# Side-chain changes in an antibody Fv against a WXG100 protein

The target is a WXG100 family type VII secretion target from Amycolatopsis.

Target sequence: MTRRELEFGFAGLVLDRMGSITGELGELLAELETDVEPGLAGWTGAAREEYARAKREWARAAERMPGSLARARAAVEELETSSRA

Starting Fv, numbered sequentially along each chain: VH: EVQLVQSGAEVKKPGSSVKVSCKASGYDFTKYRIHWVRQAPGQSLEWIGYIKAEDGRTDYNQKFKNRATLTVDNPTNTAYMELSSLRSEDTAFYYCVNFRLSKSYWGQGTLVTVSS VL: DIQLTQSPSTLSASVGDRVTITCRASESVSQILINRLTWFQQKPGKAPKLLMYAASLRASGVPSRFSGSGSGTEFTLTISSLQPDDFATYYCQQSRKFRTSFGQGTKVEVK

Backbone model:
């Protein structure tokens, strides 16, 4: 196994872990909305608004992660192909 | 390592009930839902429902709502699925599953055969 | 409940072919801006194996020839160059609010 093969193998492992973390974040956000928010019915005013803002920020971050990971993996695959040539 | 180990195959007569167990290990049982999914031979996957072990909260596929009962025994990390008023079309493999968006852990399946 | 319809139901293909399977949901499967759309592969006598999650992310150990795309209600699974190990039945699954449902399956078989 060459040094370059080890480097691309490690990059793949890191990207897989980032994907797993993205999945766990998505799971927790779904739990927050499904399990926690119904028990907080009656939130009013500023507290409700601040929660909604934070939730939107978390959701937007989570929304972007799949695309970013796909781009990162494509870039690594391109570098691997170029280094073989 | 997450494992879901189910009880053995069952042969039942129409009109009776079956109770399948699913013993979980390798994770905090109270933290996650256990789903139940069945698959008749040669057919597609069909969701029955889930139970959240922490508080016993359930949700069911409407098709099974009047016949399926999901329970847990937290001291033994075991989930149960009971299906009543069995018919021949209930013949299927029954799976317990821990669905986590990026991962899924399936029990080995329990064949329930309903025949005269 | 959200219904998932896959097409085609059966697909005959040869090794090396590009295969595309479509999954359509009766309503959006997005929750908190995340598409809760998962693809499973199942071979006879075995439990389903997770392939893709969040519509476009590959599960650990899944070959790069598998890719997924789509959002909201329309999704595709693509196998860029079919291999002998890929003859199997494929299911889409949604899990919005943890109420799950499955497509009817797509059997990919030898031409």
């Amino acid at each position: 196994m060459t040094r370059r093969e080890l480097e691309f193998g490690f990059a793949g492992l890191v990207l897989d872990r980032m994907g797993s973390i993205t999945g766990e974040l998505g799971e927790l956000l779904a739990e927050l909305e499904t399990d926690v928010e119904p028990g907080l019915a009656g939130w009013t005013g500023a507290a409700r608004e601040e929660y909604a803002r934070a939730k939107r920020e978390w959701a937007r971050a989570a929304e972007r992660m799949p695309g970013s990971l796909a781009r990162a993996r494509a870039a690594v695959e391109e570098l691997e192909t170029s280094s073989r040539a | 390592e997450v494992q879901l180990v189910q009880s053995g195959a069952e042969v039942k007569k129409p009109g009776s009930s079956v109770k399948v167990s699913c013993k979980a290990s390798g994770y905090d049982f109270t933290k996650y839902r256990i789903h139940w999914v069945r698959q008749a031979p040669g057919q597609s996957l069909e969701w029955i429902g889930y139970i959240k072990a922490e508080d016993g909260r359930t949700d069911y596929n409407q098709k099974f709502k009047n016949r399926a009962t999901l329970t847990v025994d937290n001291p033994t990390n075991t989930a149960y699925m009971e299906l009543s008023s069995l018919r021949s079309e209930d013949t299927a493999f029954y799976y317990c599953v821990n669905f986590r968006l990026s991962k899924s852990y399936w029990g080995q399946g329990t064949l329930v055969t309903v025949s005269s | 409940d959200i219904q998932l319809t896959q097409s085609p139901s059966t697909l005959s293909a040869s090794v090396g072919d590009r295969v595309t399977i479509t999954c359509r949901a009766s309503e959006s499967v997005s929750q908190i801006l995340i598409n809760r759309l998962t693809w499973f592969q199942q071979k006879p006598g075995k439990a389903p194996k997770l392939l893709m999650y969040a519509a476009s992310l590959r599960a650990s150990g899944v070959p790069s020839r598998f890719s997924g795309s789509g959002s909201g209600t329309e999704f595709t699974l693509t196998i860029s160059s079919l291999q002998p190990d890929d003859f199997a039945t494929y299911y889409c699954q949604q899990s919005r609010k943890f109420r799950t449902s499955f497509g009817q399956g797509t059997k990919v078989e030898v031409k």

All structures and outcomes below are model predictions, and none has been tested in the laboratory.

## The CDR3 loops

Round 1 changes VL phenylalanine 98 to valine. The ring lies against target Ala30, Glu31 and Thr34. The mutant is predicted to be a far weaker binder than the starting design and is discarded. No reliable bound structure emerges, which suggests that a short, branched side chain cannot replace the ring's broad contact with the helix.

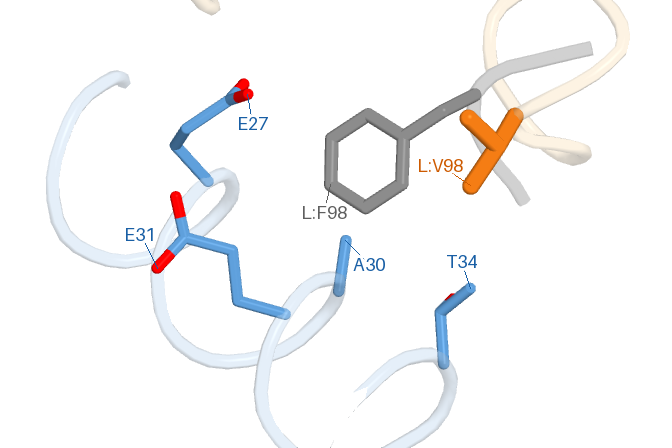
VL phenylalanine 98 to valine, overlaid on the earlier design's pose near target Glu27, Ala30, Glu31 and Thr34, with the old side chain gray, the new one orange and target residues blue. These views use one predicted model apiece and draw its polar contacts as dashes; the text counts only contacts that most of the models share.

Round 2 changes VH leucine 101 to asparagine. The leucine rests on target Gly23 and Gly26 and makes a backbone hydrogen bond to Glu27. With this mutation, binding is presumably maintained, and the lead stays unchanged. Asparagine touches Gly23 and hydrogen-bonds to its backbone, while VL Ser60 gains a hydrogen bond to target Asp16. Polar contacts may offset the lost nonpolar surface.

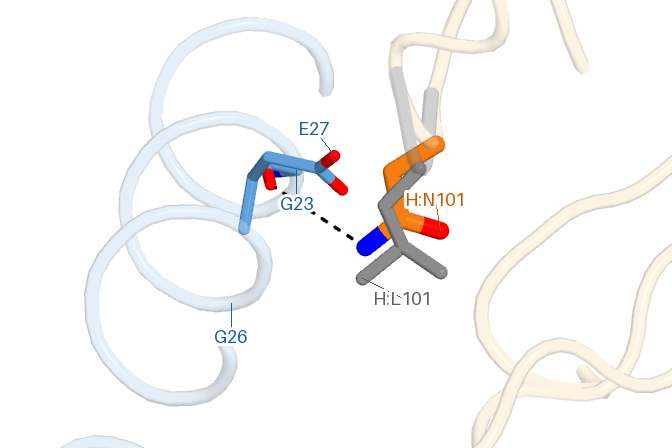
VH leucine 101 to asparagine, with target Gly23, Gly26 and Glu27.

## VL loops along the helix from Lys55 to Glu77

Round 3 changes VL leucine 33, which contacts target Ala59, Arg60 and Glu63, to valine. Shortening this side chain should make no real difference to binding, so leucine stays. Valine keeps Ala59 and Glu63 and trades Arg60 for Ala62, apparently an even exchange.

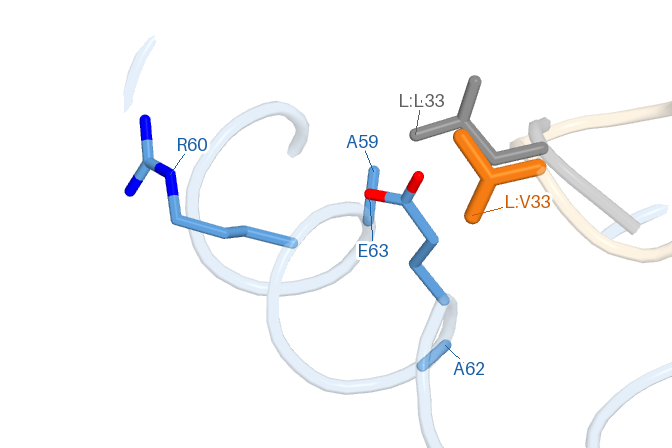
VL leucine 33 to valine, with target Ala59, Arg60, Ala62 and Glu63.

Round 4 changes VL arginine 58 to glutamine. The arginine forms a salt bridge with target Glu77 but also sits near the positive Arg73. The variant shows neither gain nor loss in predicted binding and is set aside. Glutamine makes no lasting target contact, so removing an attraction and a repulsion together may cancel out.

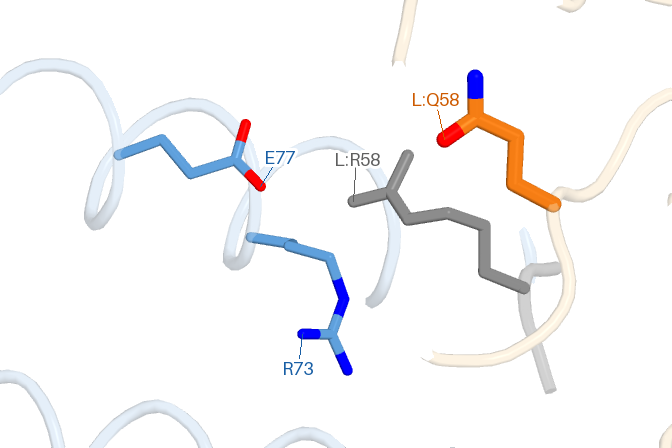
VL arginine 58 to glutamine, with target Arg73 and Glu77.

Round 5 changes VL isoleucine 32 to valine. The isoleucine nestles against target Leu29, Glu33 and Ala59. The mutant is predicted to be a stronger binder and becomes the current lead. Valine retains those neighbors and adds Lys55. Losing a methyl group may let the loop settle more comfortably between the helices in this design.

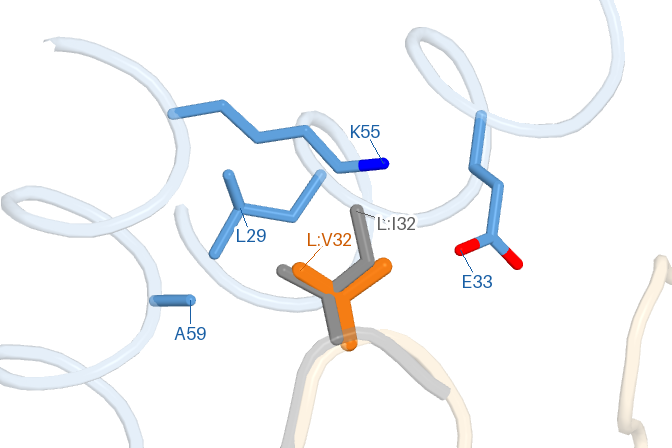
VL isoleucine 32 to valine, with target Leu29, Glu33, Lys55 and Ala59.

## VH CDR3 near Ser20

Round 6 changes VH lysine 103, which only grazes target Ser20, to tyrosine. With tyrosine in place, binding is presumably enhanced, and the mutation is carried forward. The ring itself merely brushes target Glu24, but VH Arg100 now forms salt bridges with Glu24 and Glu27 and lies against the latter. The benefit is probably indirect, with the altered loop presenting its arginine to an acidic patch.

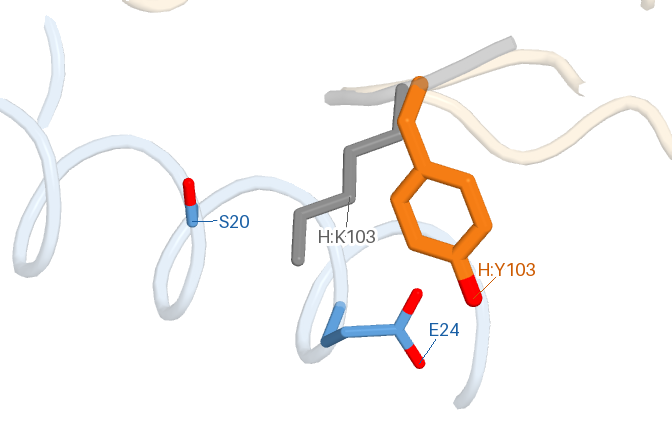
VH lysine 103 to tyrosine, with target Ser20 and Glu24.

## VL loops around Ala59 and Pro66

Round 7 changes VL leucine 33, still against target Ala59, Arg60 and Glu63, to glycine. Removing the side chain should tighten binding, and this design becomes the current lead. Glycine hardly touches the target, but VL Ile34 and Ala54 now reach target Pro66, and VL Leu57 reaches Ala70. VH Arg100 loses its salt bridge to target Glu27. Glycine's small size or backbone freedom may let neighboring residues fit more closely, which valine's modest trimming apparently does not achieve.

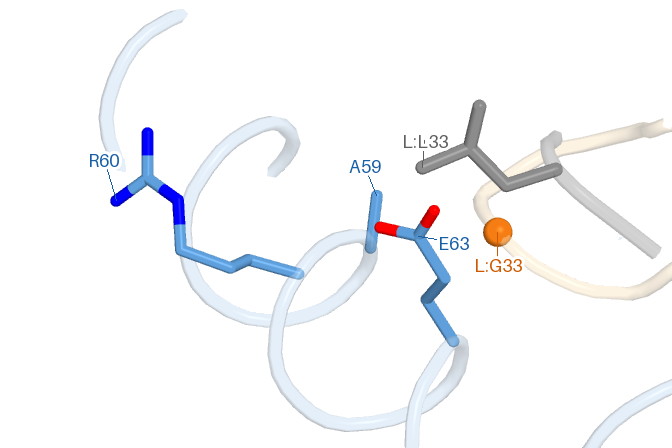
VL leucine 33 to glycine, with target Ala59, Arg60 and Glu63.

Round 8 changes VL glycine 33 to tryptophan. The glycine skims target Ala59, Ala62 and Glu63. This variant is dropped, as it is predicted to bind far worse than the current lead. The indole lies on Ala59 and Glu63, and the VH Arg100 bridge to target Glu27 returns. However, VL Val32 loses target Lys55, VL Ile34 loses Pro66, and VL Leu57 loses Thr22. The bulky ring seems to prop its neighbors away from the surface.

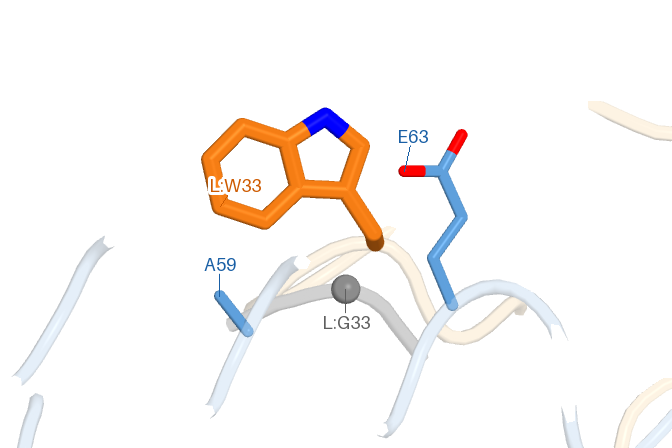
VL glycine 33 to tryptophan, with target Ala59 and Glu63.

Round 9 changes VL leucine 57 to isoleucine. The leucine covers target Thr22, Pro66, Leu69 and Ala70. Predicted binding is comparable to that of the current lead, which keeps its place. Isoleucine gives up only Ala70, and VL Ser60 gains a hydrogen bond to target Asp16. This largely nonpolar patch appears to accept either branching pattern.

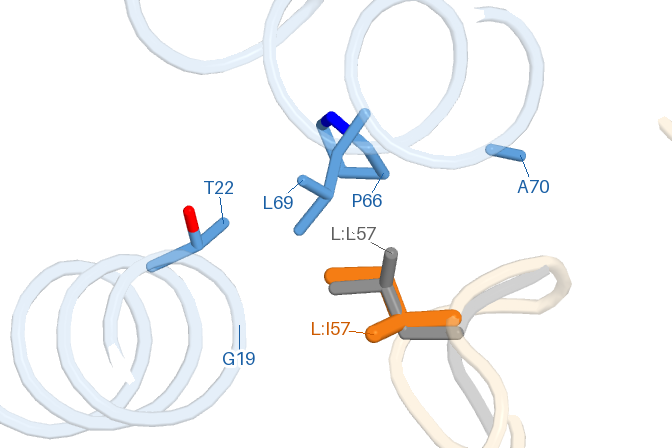
VL leucine 57 to isoleucine, with target Gly19, Thr22, Pro66, Leu69 and Ala70.

## The surface from Ala30 to Asp35

Round 10 changes VL phenylalanine 98, the ring on target Ala30, Glu31 and Thr34, to leucine. With this mutation, binding is presumably much reduced, so phenylalanine stays. As with valine, the complex cannot be modelled with confidence. Leucine is larger than valine and still hydrophobic, so the site probably needs the reach or flat face of the ring.

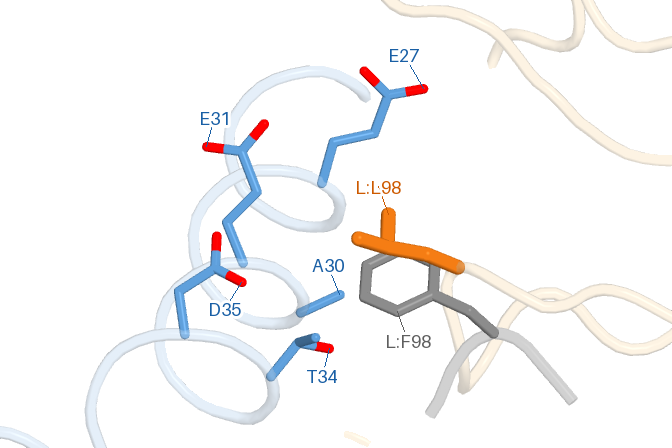
VL phenylalanine 98 to leucine, with target Glu27, Ala30, Glu31, Thr34 and Asp35.

Round 11 changes VH arginine 33, a salt-bridge partner of target Asp35, to histidine. The exchange should leave binding about the same, and it is not adopted. Histidine makes only glancing contact with target Glu31 and Asp35, while VH Arg100 regains its bridge to Glu27. VH Lys52 and Arg57 also pair with Asp35, which may cushion the loss.

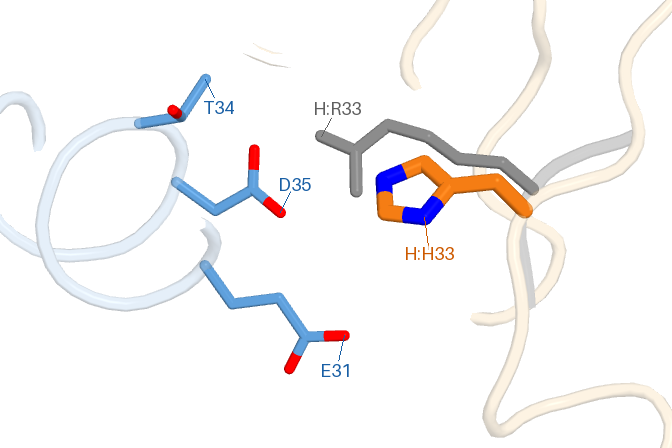
VH arginine 33 to histidine, with target Glu31, Thr34 and Asp35.

## Between the target helices

Round 12 changes VL isoleucine 34, which sits on target Ala62 and Pro66, to methionine. The variant is predicted to be neither better nor worse, so isoleucine remains. Methionine keeps Pro66, leaves Ala62 and extends to Thr22 and Gly26. Its flexible chain seems to find a different but equivalent fit.

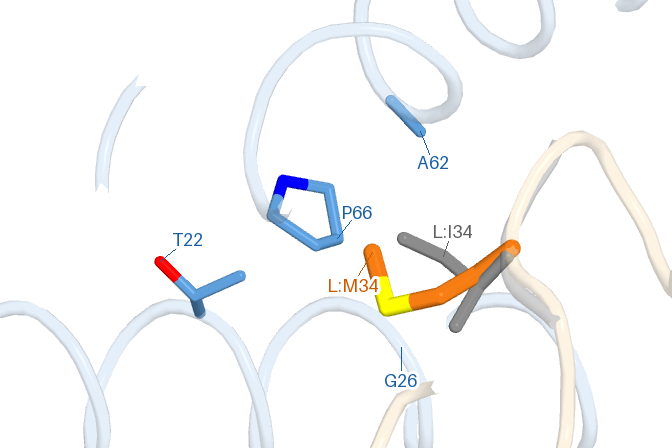
VL isoleucine 34 to methionine, with target Thr22, Gly26, Ala62 and Pro66.

Round 13 changes VL valine 32 back to isoleucine. The valine contacts target Leu29, Glu33, Lys55 and Ala59. The mutant is a comparable binder in the predictions, and the current lead keeps valine. Isoleucine now makes the same contacts, including Lys55, and VH Arg100 again bridges to target Glu27. Valine's earlier advantage may therefore depend on its surroundings, perhaps on having leucine next door at VL position 33.

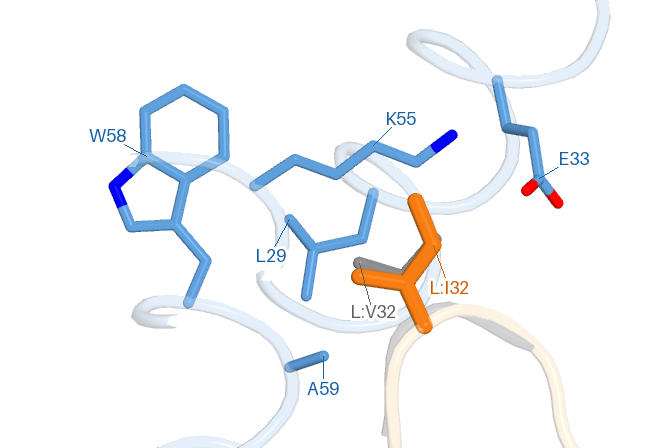
VL valine 32 to isoleucine, with target Leu29, Glu33, Lys55, Trp58 and Ala59.

Round 14 changes VL alanine 54, whose methyl group meets target Pro66, to tryptophan. With the larger residue, binding is presumably reduced, and the mutation is rejected. Tryptophan spreads over target Thr22, Gly23, Gly26 and Pro66, while VH Ser102 gains a hydrogen bond to Ser20 and VL Ile34 shifts from Pro66 to Gly26. VH Leu101 loses both target Gly26 and its backbone hydrogen bond to Glu27. The ring probably competes for space that its neighbors already use well.

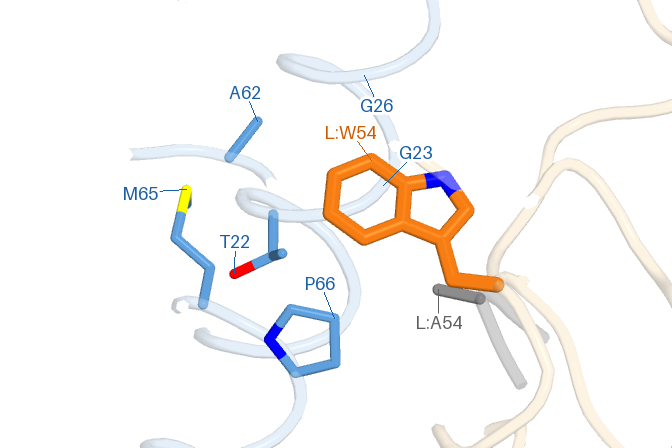
VL alanine 54 to tryptophan, with target Thr22, Gly23, Gly26, Ala62, Met65 and Pro66.

## Acidic residues from Asp16 to Asp35

Round 15 changes VL arginine 36 to leucine. The arginine forms a salt bridge with target Glu27 and leans on Ala30. This mutation should make binding far weaker, so arginine is retained. No dependable binding pose is found. Leucine is shorter and uncharged, and probably leaves the glutamate without an important partner.

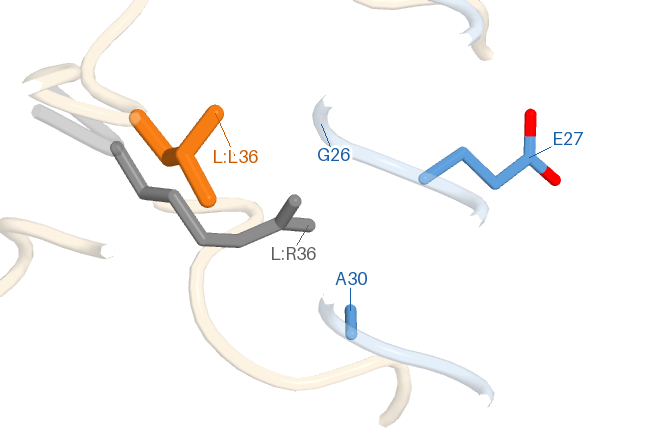
VL arginine 36 to leucine, with target Gly26, Glu27 and Ala30.

Round 16 changes VH arginine 57 to glutamine. The arginine lies against target Asp35 and forms a salt bridge with it. The variant brings no predicted gain or loss and is left behind. Glutamine has no persistent contact with the target. As in round 11, Asp35 seems able to spare one of its basic partners.

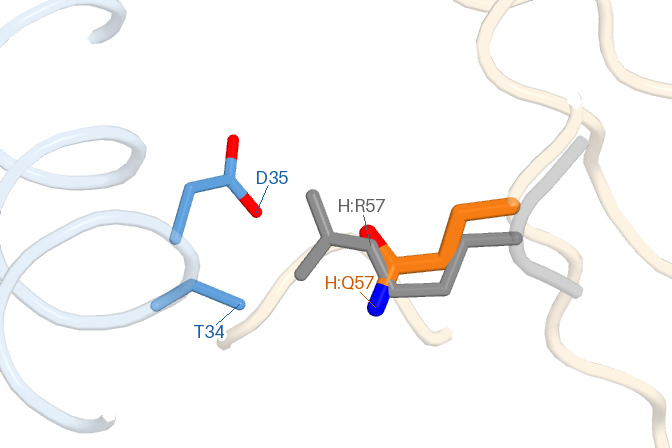
VH arginine 57 to glutamine, with target Thr34 and Asp35.

Round 17 changes VL serine 60, in marginal contact with target Asp16, to arginine. The mutant is predicted to bind about as well as the current lead, which stands. Arginine also just brushes Asp16, although VH Arg100 and Leu101 gain contacts with target Glu27. Placing opposite charges near each other apparently achieves little when they do not form a stable pair.

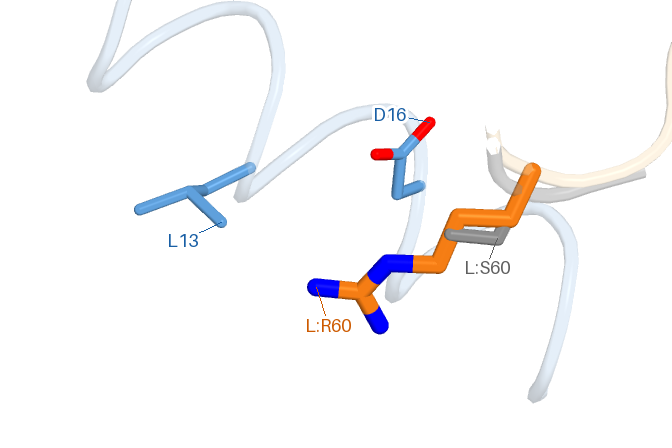
VL serine 60 to arginine, with target Leu13 and Asp16.

## What this target wants from a binder

The best design is the lead from round 7, combining VL isoleucine 32 to valine, VH lysine 103 to tyrosine and VL leucine 33 to glycine. It is predicted to bind far better than the starting Fv, with a confidently modelled interface.

Final Fv: VH: EVQLVQSGAEVKKPGSSVKVSCKASGYDFTKYRIHWVRQAPGQSLEWIGYIKAEDGRTDYNQKFKNRATLTVDNPTNTAYMELSSLRSEDTAFYYCVNFRLSYSYWGQGTLVTVSS VL: DIQLTQSPSTLSASVGDRVTITCRASESVSQVGINRLTWFQQKPGKAPKLLMYAASLRASGVPSRFSGSGSGTEFTLTISSLQPDDFATYYCQQSRKFRTSFGQGTKVEVK

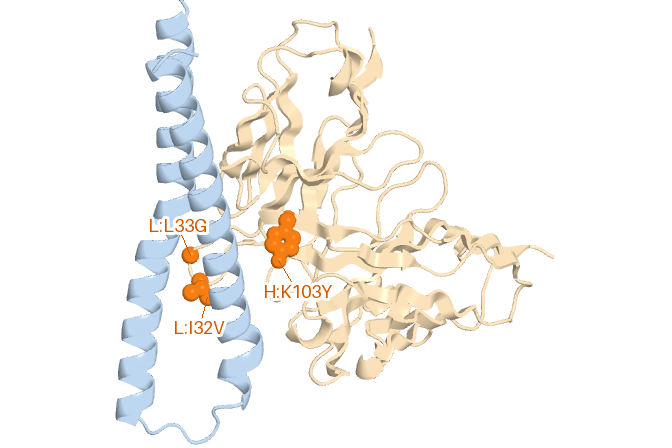
The whole final complex, with the target pale blue, the binder pale orange and side chains that differ from the start as orange spheres.

The predictions favor an interface anchored on target Glu27 to Thr34. VL Phe98 supplies an aromatic face to Ala30, Glu31 and Thr34, and VL Arg36 supplies a long, positive side chain to Glu27. Every aliphatic replacement tried at these positions carries a large predicted cost. Tyrosine is favored over lysine at VH 103, probably through VH Arg100, which pairs with target Glu24 and Glu31 in the final model.

Along and between the helices, the models favor medium-sized nonpolar side chains at VL 32, 34 and 57, with some latitude in shape. They prefer glycine at VL 33 and alanine at VL 54. Tryptophan is best avoided at both, where it appears to displace useful neighboring contacts.

Other positions look more forgiving. VH Leu101 can become asparagine, and VH Arg33, VH Arg57 and VL Arg58 each tolerate the single replacement tried. The hydrogen bonds from VL Gln31 and Tyr53 and the salt bridge from VH Lys52 persist in the final model, but their importance is untested. Overall, the predictions favor keeping the aromatic and charged anchors while leaving the surrounding loops room to lie close to the target.